# Editing a three-helix minibinder against an IstB-like domain

The binder covered a largely helical surface on an IstB-like ATP-binding domain-containing protein from Anaerovibrio. One part offered leucines and an isoleucine bordered by arginines, and the other a tyrosine and a methionine among polar side chains. All structures and binding effects here were computed, and none was measured.

Target sequence: MNTENSITNQKGYDDSLTENSTKHAANADSSYDGLSQDEVRRLQEMAPELRDALLRLRRNIHSRQQEREQEAETRELNKLLGVKTPHDAVEERNAKNLQAAMAEQARRDREAVKKKFLCQQGLTEAGIPRLFHSATMENIIRQGLPEALEYPRMRICSYLENIEKCCDLGTGLILTGPCGTLKTTFACSIMLEAFAHGIEARFELVMSMLDKLVMLEKSNKDEYCRTMQKLCSVPILVLDDLGAEGHHADFVRSKLEQIIFQRHANGRALIITTNLSPAGLAKLYPGRIMERLRERCLVLEHNCASLRGKNVFSVIA

Starting binder, 64 residues: MSLQEMIDQDLQRITAILIKQGLMQDPEIQRLVDEMVSANERDELSSRQVDRFIIAISRVLRAR

Predicted starting complex, target first:
Amino acid sequence: MNTENSITNQKGYDDSLTENSTKHAANADSSYDGLSQDEVRRLQEMAPELRDALLRLRRNIHSRQQEREQEAETRELNKLLGVKTPHDAVEERNAKNLQAAMAEQARRDREAVKKKFLCQQGLTEAGIPRLFHSATMENIIRQGLPEALEYPRMRICSYLENIEKCCDLGTGLILTGPCGTLKTTFACSIMLEAFAHGIEARFELVMSMLDKLVMLEKSNKDEYCRTMQKLCSVPILVLDDLGAEGHHADFVRSKLEQIIFQRHANGRALIITTNLSPAGLAKLYPGRIMERLRERCLVLEHNCASLRGKNVFSVIA
Amino acid sequence: MSLQEMIDQDLQRITAILIKQGLMQDPEIQRLVDEMVSANERDELSSRQVDRFIIAISRVLRAR
């Protein structure tokens, strides 16, 4: 009763609000655990849809933190049970020297990638269509975006800000929606940012990629294997227009499934564009493949009217 | 579904609700959403950030 009517907590953003903030409310509803009485009241004033989503987010973050603390305690106990020997000290020094040499080689490799992809020839060799060679996020934003694309824009900007971490984690994206809604343009913006960070990336139009793989398998098996290895291992692979291959030629789709499976197993990022919904994609691919995509990829919906023909970054593909 | 996937879905739904209610037009709300999304991409999203966000939303709603 009295917690609902605290007048001192209603005066906006002054220091009294911070003084009244405690993480634990004394009530029976565990949904609010760790929140002050003021925070509980603020949530109860919100629309139920927003309140419930915020509480669910808090609970899921808390559960994840509990899992990590339990895992960290297990690792610490295992570490305390270990015993180092003089041989272990020599091996640690040798491992440190190898790690330093590998780090210097990685630095040189990143600089080579940056240098290679400063020019149109390098971008063409990465597979980026010429129409998208200037599709930086800065240029995309300068063109103006409909409100329906604001969430995709935010998520992709966050991806760009964290591109090294996303690449290390194998974080992917599935951009869905009708033709002409900037899906390929956004996917190419990720590649351009990757190159600026020395991260290799490859663009493949799915139908063309599959046609090439079928031809190579018949005519030059060594080149086929090298091509498949590259598609499975490049840090970022853009698969453009997934789903356009239809239900034809199951053995052709199995090559794409192999690429998806191997990239998931190796923690390699996929950026996928498609005109199909996630349900539509599920009709084409086995549940195991869709589950792997769902595990690593965030689905971003480009639900707006076609923007075809409105700027130099047209998605006329 | 993993806990990380649930967190990703929660952020997407919250953002959709905020757009629908016109709250993403507020610069402070937009900044805090961007911060939470960026922290989530780094696997560093915390409940403290959500709590600050709750207060910010409440301030905007009370000002309407």
């Amino acid at each position: 009763m009295n917690t609902e009517n605290s007048i001192t907590n209603q005066k906006g953003y002054d220091d009294s609000l911070t003084e009244n903030s405690t993480k634990h409310a004394a009530n029976a509803d565990s949904s609010y655990d760790g929140l002050s009485q003021d925070e509980v009241r603020r949530l109860q004033e919100m629309a139920p849809e927003l309140r419930d989503a915020l509480l669910r987010l808090r609970r899921n973050i808390h559960s994840r933190q509990q899992e990590r603390e339990q895992e960290a305690e297990t690792r610490e106990l295992n570490k305390l049970l270990g015993v180092k020997t003089p041989h272990d000290a020599v091996e640690e020094r040798n491992a440190k020297n190898l790690q330093a040499a590998m780090a210097e080689q990685a630095r040189r490799d990143r600089e080579a990638v940056k240098k290679k992809f400063l020019c149109q020839q390098g971008l063409t060799e990465a597979g980026i269509p010429r129409l998208f060679h200037s599709a930086t996020m800065e240029n995309i934003i300068r063109q103006g975006l409909p409100e329906a694309l604001e969430y995709p824009r935010m998520r992709i900007c966050s991806y760009l800000e964290n591109i090294e971490k996303c690449c290390d984690l194998g974080t992917g994206l599935i951009l869905t929606g009708p033709c002409g809604t900037l899906k390929t343009t956004f996917a190419c913006s990720i590649m351009l940012e990757a190159f600026a960070h020395g991260i290799e990336a490859r663009f493949e139009l799915v139908m063309s990629m599959l046609d090439k793989l079928v031809m190579l398998e018949k005519s030059n098996k060594d080149e086929y294997c090298r091509t498949m290895q590259k598609l499975c291992s490049v840090p970022i692979l853009v698969l453009d227009d997934l789903g356009a291959e239809g239900h034809h030629a199951d053995f052709v789709r199995s090559k794409l499934e192999q690429i998806i499976f191997q990239r998931h197993a190796n923690g390699r990022a996929l950026i996928i564009t498609t005109n199909l919904s996630p349900a539509g994609l599920a009709k084409l691919y086995p549940g195991r493949i869709m589950e792997r995509l769902r595990e690593r990829c965030l689905v971003l919906e480009h639900n707006c009217a076609s923007l075809r023909g409105k700027n130099v970054f047209s998605v006329i593909a | 579904m993993s806990l990380q996937e649930m967190i990703d879905q929660d952020l997407q739904r919250i953002t959709a609700i905020l757009i629908k209610q016109g709250l993403m037009q507020d610069p402070e709300i937009q900044r805090l959403v961007d911060e939470m999304v960026s922290a989530n991409e780094r696997d560093e999203l915390s409940s403290r950030q959500v709590d600050r966000f709750i207060i910010a939303i409440s301030r905007v709603l009370r000002a309407r």

Binder helix 1 spanned both parts, helix 2 lay along target M154 to N162, and helix 3 covered target R42 to R58. Each variant was built from, and compared with, the working design, the best found up to that point.

## D8→A/L11→F

With D8→A/L11→F in helix 1, predicted affinity held steady, and the edits were dropped. Phenylalanine settled against target L57, which leucine had only grazed, while alanine gave up target L298. The binder also shifted position.

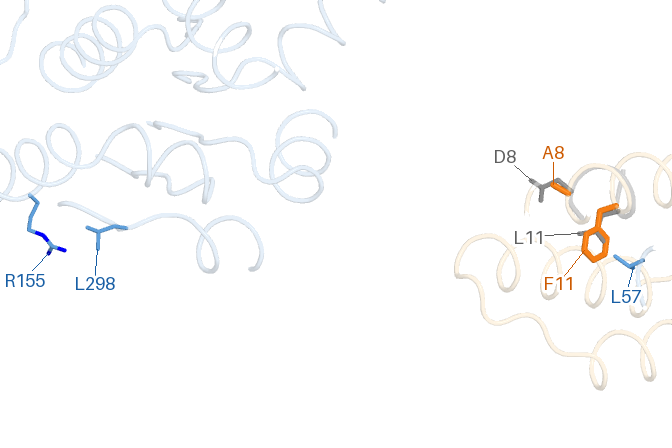
Binder D8→A/L11→F near target L57, R155 and L298, with old side chains gray, new ones orange and target residues blue. Throughout, dashed lines are the polar contacts of just the one model drawn; the description keeps to bonds found in a majority of the models.

## L3→T/Q12→R

The helix 1 pair L3→T/Q12→R left predicted affinity about level and was not kept. Threonine stayed against target S63 and R64 and hydrogen-bonded to E67. Arginine lost glutamine's hold on target Y151 as the binder moved, possibly offsetting that bond.

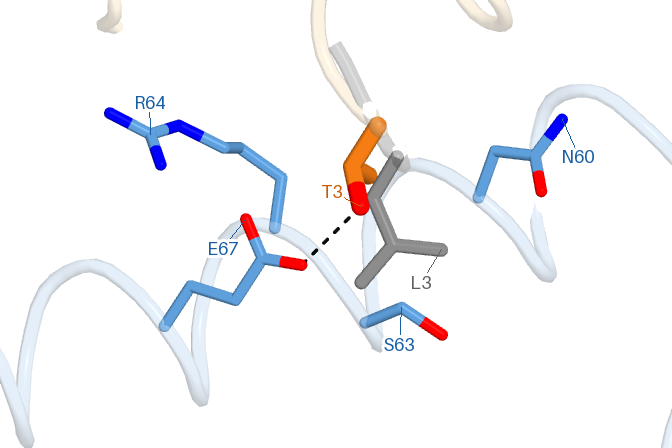
Binder L3→T near target N60, S63, R64 and E67, with the old binder overlaid on the new pose.

## D43→Q/S47→E

D43→Q/S47→E raised predicted affinity, and both edits entered the working design. In helix 3, serine had scarcely reached target I61; glutamate packed there, formed a salt bridge with R58 and hydrogen-bonded to H62. Its length and charge plausibly outweighed the loop edit's loss of salt bridges to target R64 and R68, though neither edit was tested alone.

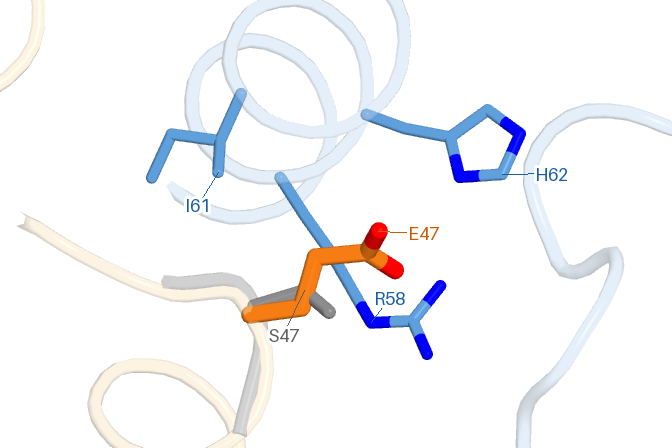
Binder S47→E beside target R58, I61 and H62.

## E44→D/V50→F/R62→Y

After E44→D/V50→F/R62→Y, predicted affinity fell sharply, and the variant was discarded. In helix 3, phenylalanine extended valine's contact with target L57 to L54, R58 and I61, but tyrosine lost arginine's salt bridge to target E45. The shortened loop acid lost another, to target K165. Either the missing charge pairs or crowding by the phenylalanine could have been responsible.

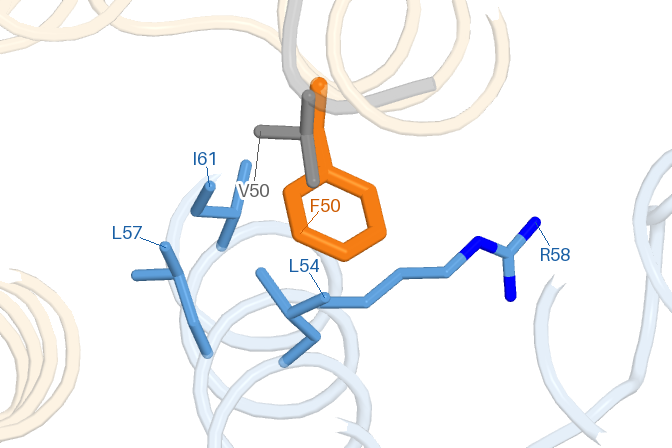
Binder V50→F among target L54, L57, R58 and I61.

## D34→Y/E41→D

D34→Y/E41→D, in helix 2, made little difference to predicted affinity and was set aside. Tyrosine replaced a barely engaged aspartate, resting on target M154 and S158 and hydrogen-bonding to E161. Binder D41 retained the salt bridge to target R155 but left Y159. Hydrogen bonds to target R64 disappeared elsewhere, perhaps cancelling the gains.

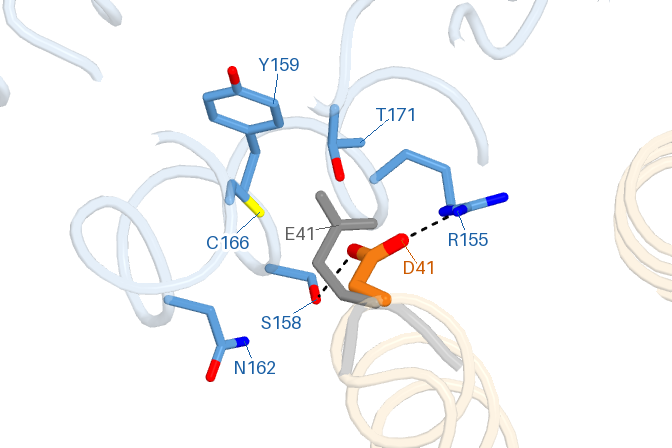
Binder E41→D near target R155, S158 and Y159.

## M6→A/L18→Q

The helix 1 edits M6→A/L18→Q lowered predicted affinity and were rejected. Alanine hardly reached target N60, where methionine had rested, and polar glutamine abandoned leucine's contact with target L50. Reduced packing was a likely cause.

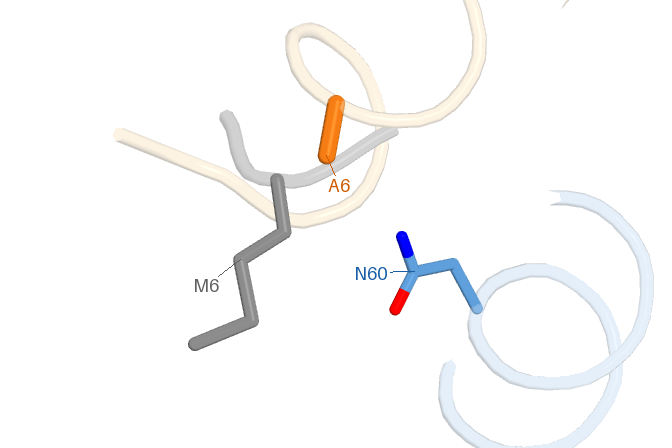
Binder M6→A beside target N60.

## L18→F/E41→L

With L18→F/E41→L, predicted affinity was essentially unchanged, so the working design stood. Phenylalanine preserved helix 1's hydrophobic contact with target L50. In helix 2, leucine surrendered the salt bridge to target R155, a loss that new packing along helix 3 may have balanced.

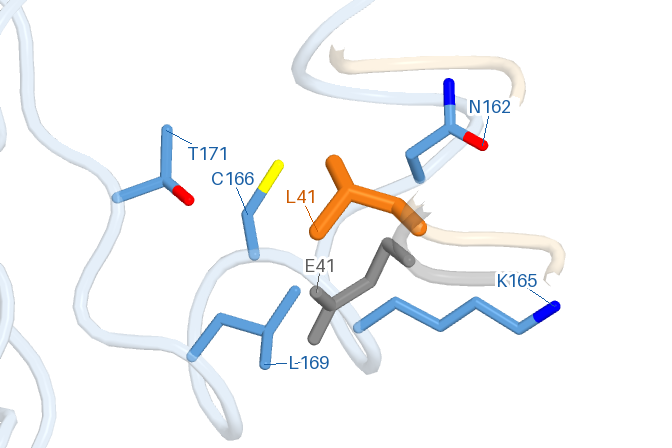
Binder E41→L near target C166, L169 and T171, with the old binder overlaid on the new pose.

## M24→Y/D34→Y/V50→L

On introducing M24→Y/D34→Y/V50→L, predicted affinity rose, and all three edits were carried forward. Binder loop residue 24 traded target M154 for packing and a hydrogen bond with E150. Binder Y34, unlike the aspartate, lay across target M154, C157, S158 and E161, hydrogen-bonding to E161 and the C157 backbone. Binder L50 reached beyond target L57 to R58 and I61.

Tyrosine's ring and hydroxyl suit such partly polar surfaces. Still, D34→Y had brought no net gain alongside E41→D, so the credit belonged to the combination.

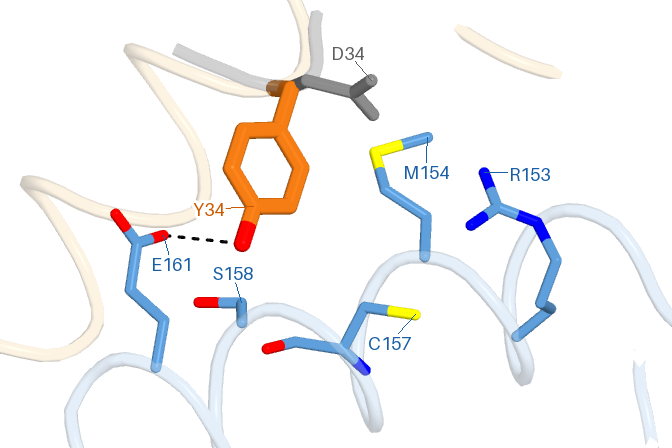
Binder D34→Y beside target M154, C157, S158 and E161.

## I14→F/S38→A/I57→F

I14→F/S38→A/I57→F, one edit per helix, reduced predicted affinity and was dropped. Binder F14 exchanged target L57 for L50, and alanine lacked the hydroxyl that had bonded to target E161 and N162. Binder F57 only brushed target M46, whereas isoleucine had rested on both M46 and L50. Larger side chains did not guarantee more packing.

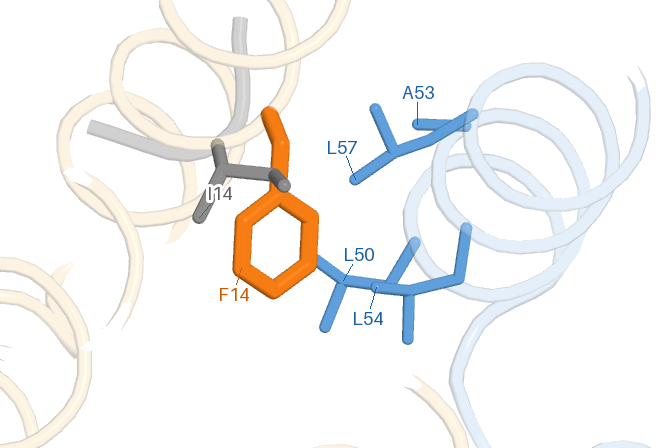
Binder I14→F among target L50, A53, L54 and L57.

## T15→M/L23→V

T15→M/L23→V brought a steep fall in predicted affinity and was rejected. In helix 1, methionine kept threonine's contacts with target Y151 and M154 and added E150, while the loop valine lost only a glancing contact with target L50. These local changes hardly explained the fall, although binder K20 also lost its salt bridge to target E49.

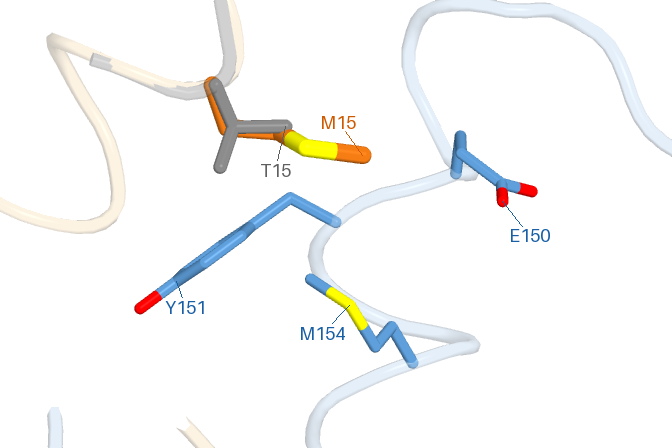
Binder T15→M near target E150, Y151 and M154.

## D10→Y/R42→Q

With D10→Y/R42→Q, predicted affinity dropped far below that of the working design, which was retained. In helix 1, tyrosine lay against target A53, R56 and L57 but sacrificed aspartate's salt bridge to R56 and hydrogen bond to N60. In helix 2, glutamine bonded to target K165 instead of N162. The added packing may have been a poor substitute for the original polar pairings.

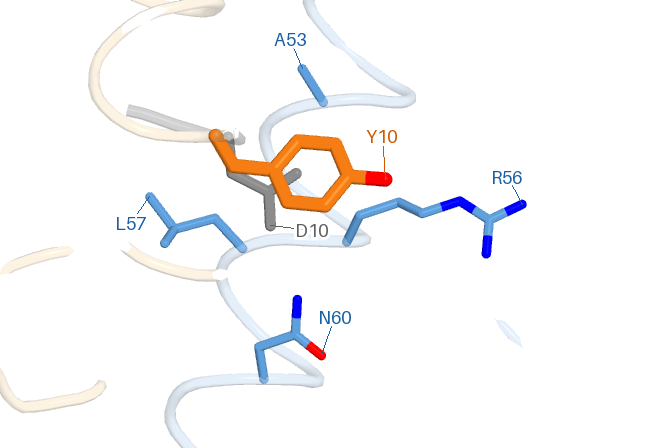
Binder D10→Y beside target A53, R56, L57 and N60.

## Y24→I/S38→N

Under Y24→I/S38→N, predicted affinity fell, and neither edit was kept. The loop isoleucine still touched target E150 but could not reproduce tyrosine's hydrogen bond. In helix 2, asparagine kept serine's bonds to target E161 and N162 and added S158. The lost bond, with reduced packing on target M154 elsewhere, may have mattered more.

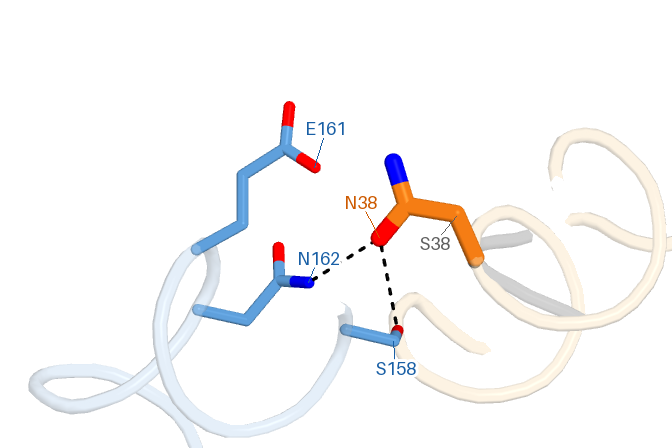
Binder S38→N near target S158, E161 and N162.

## L11→F/Q21→M

L11→F/Q21→M lifted predicted affinity and became part of the working design. Two marginal helix 1 positions now engaged: phenylalanine against target L57 and Y151, and methionine against target L50. Better coverage of these largely nonpolar side chains probably helped. L11→F had given no gain with D8→A in an earlier background, so its separate contribution remained uncertain.

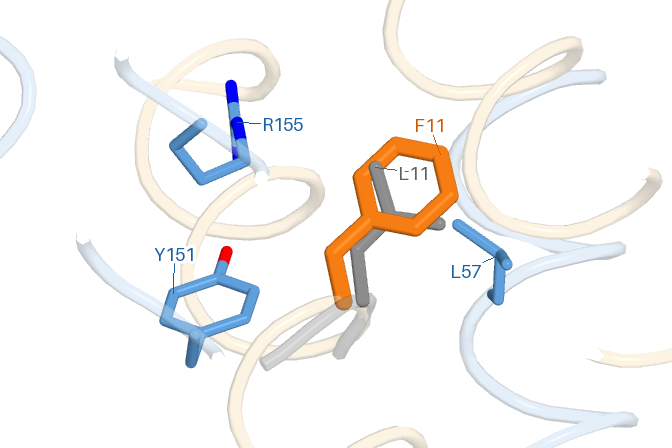
Binder L11→F among target L57, Y151 and R155.

## D8→E/K20→L

The helix 1 pair D8→E/K20→L cut predicted affinity severely and was discarded. Glutamate, despite its matching charge, lost aspartate's contacts with target Y151, R155 and L298. Leucine forfeited lysine's salt bridge to target E49 and, as the binder shifted, met Y159, L173 and L298. The original charge pairs may have helped position the helix.

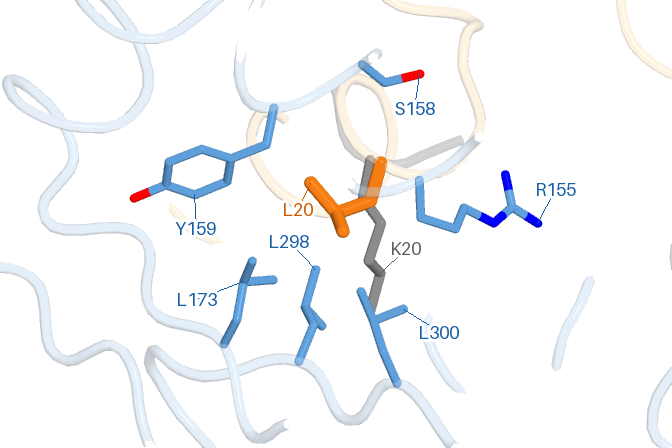
Binder K20→L near target R155, Y159, L173 and L298, with the old binder overlaid on the new pose.

## R42→Q/L50→W

After R42→Q/L50→W, predicted affinity fell heavily, leaving the working design in place. Glutamine lost helix 2's arginine contact with target N162. In helix 3, tryptophan kept leucine's partners and added target L35, L43 and L54, yet hydrogen bonds to target R64, E150 and Y151 vanished elsewhere. Excess bulk was one possible cause, but R42→Q had also appeared in an earlier large fall.

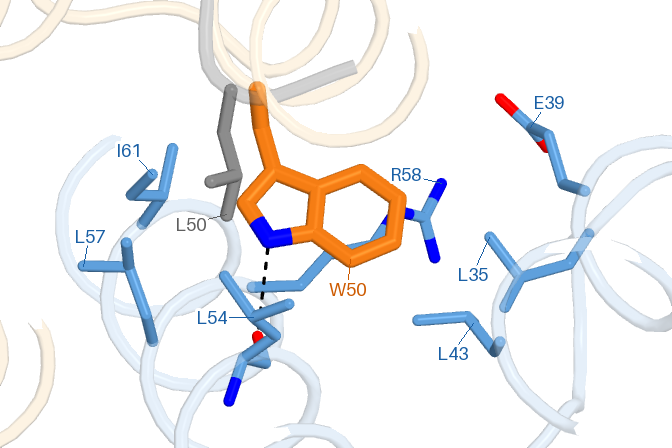
Binder L50→W among target L35, L43, L54, L57, R58 and I61.

## R13→T/I14→L

R13→T/I14→L, in helix 1, barely moved predicted affinity and was not adopted. Threonine removed a positive charge near target R56, while leucine kept target L54 but lost A53 and L57. Reduced repulsion and reduced packing may have cancelled.

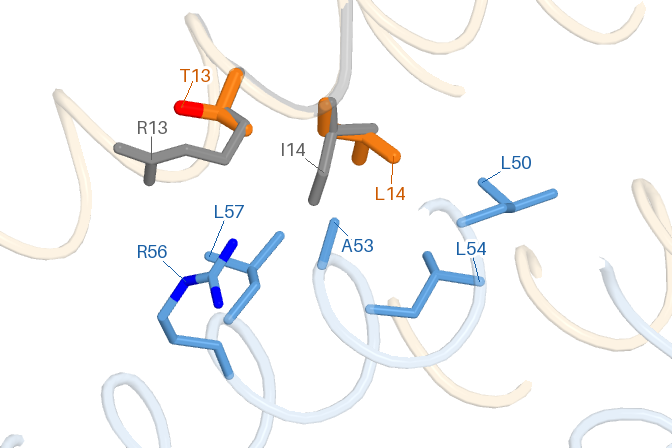
Binder R13→T/I14→L near target A53, L54, R56 and L57.

## I17→V/S46→G

With I17→V/S46→G, predicted affinity stayed about the same, and the edits were left out. The smaller valine maintained helix 1's packing against target E49 and L50. The loop glycine, like serine, only skimmed target I61.

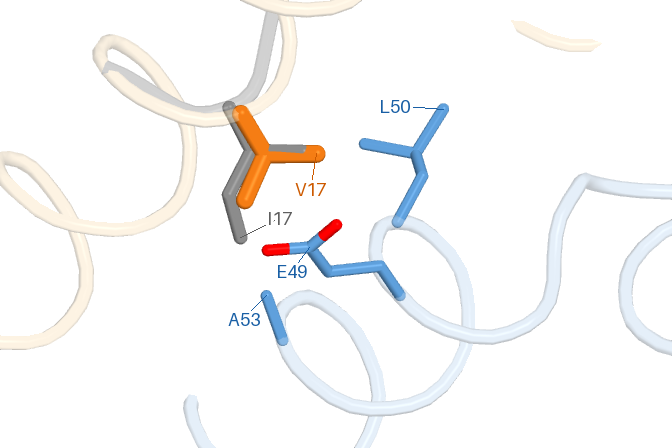
Binder I17→V beside target E49, L50 and A53.

## L11→F/Q21→M/M24→Y/D34→Y/D43→Q/S47→E/V50→L

The best design combined these seven edits. Its predicted affinity was far above that of the starting binder, and its interface was modelled with confidence.

Final sequence: MSLQEMIDQDFQRITAILIKMGLYQDPEIQRLVYEMVSANERQELSERQLDRFIIAISRVLRAR

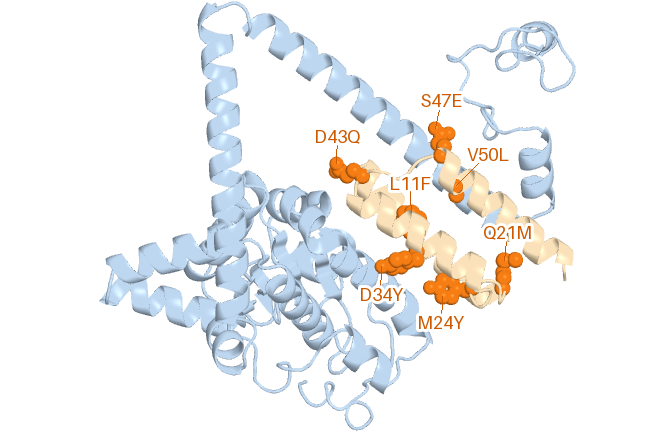
The final complex, with the target pale blue, the binder pale orange and side chains changed from the start as orange spheres.

## What the target wants from a binder

The predictions favored nonpolar coverage of target L50, L54, L57, I61 and Y151, supplied by binder I7, F11, I14, M21 and L50. They also favored tyrosines at binder positions 24 and 34, able to pack and hydrogen-bond around target E150 and E161. Complementary polar groups completed the interface: binder D8 faced target R155, D10 faced R56 and N60, K20 faced E49, E47 faced R58, and R62 faced E45, while binder S38 and R42 bonded to target N162.

The predictions disfavored variants with aromatic residues at binder positions 10 or 50, methionine at 15, glutamine at 18 or 42, or lost charges at 20 or 62. Because edits always came in groups, these warnings remain inferences. Overall, the models favored filling loose nonpolar sites while preserving the surrounding polar pairings.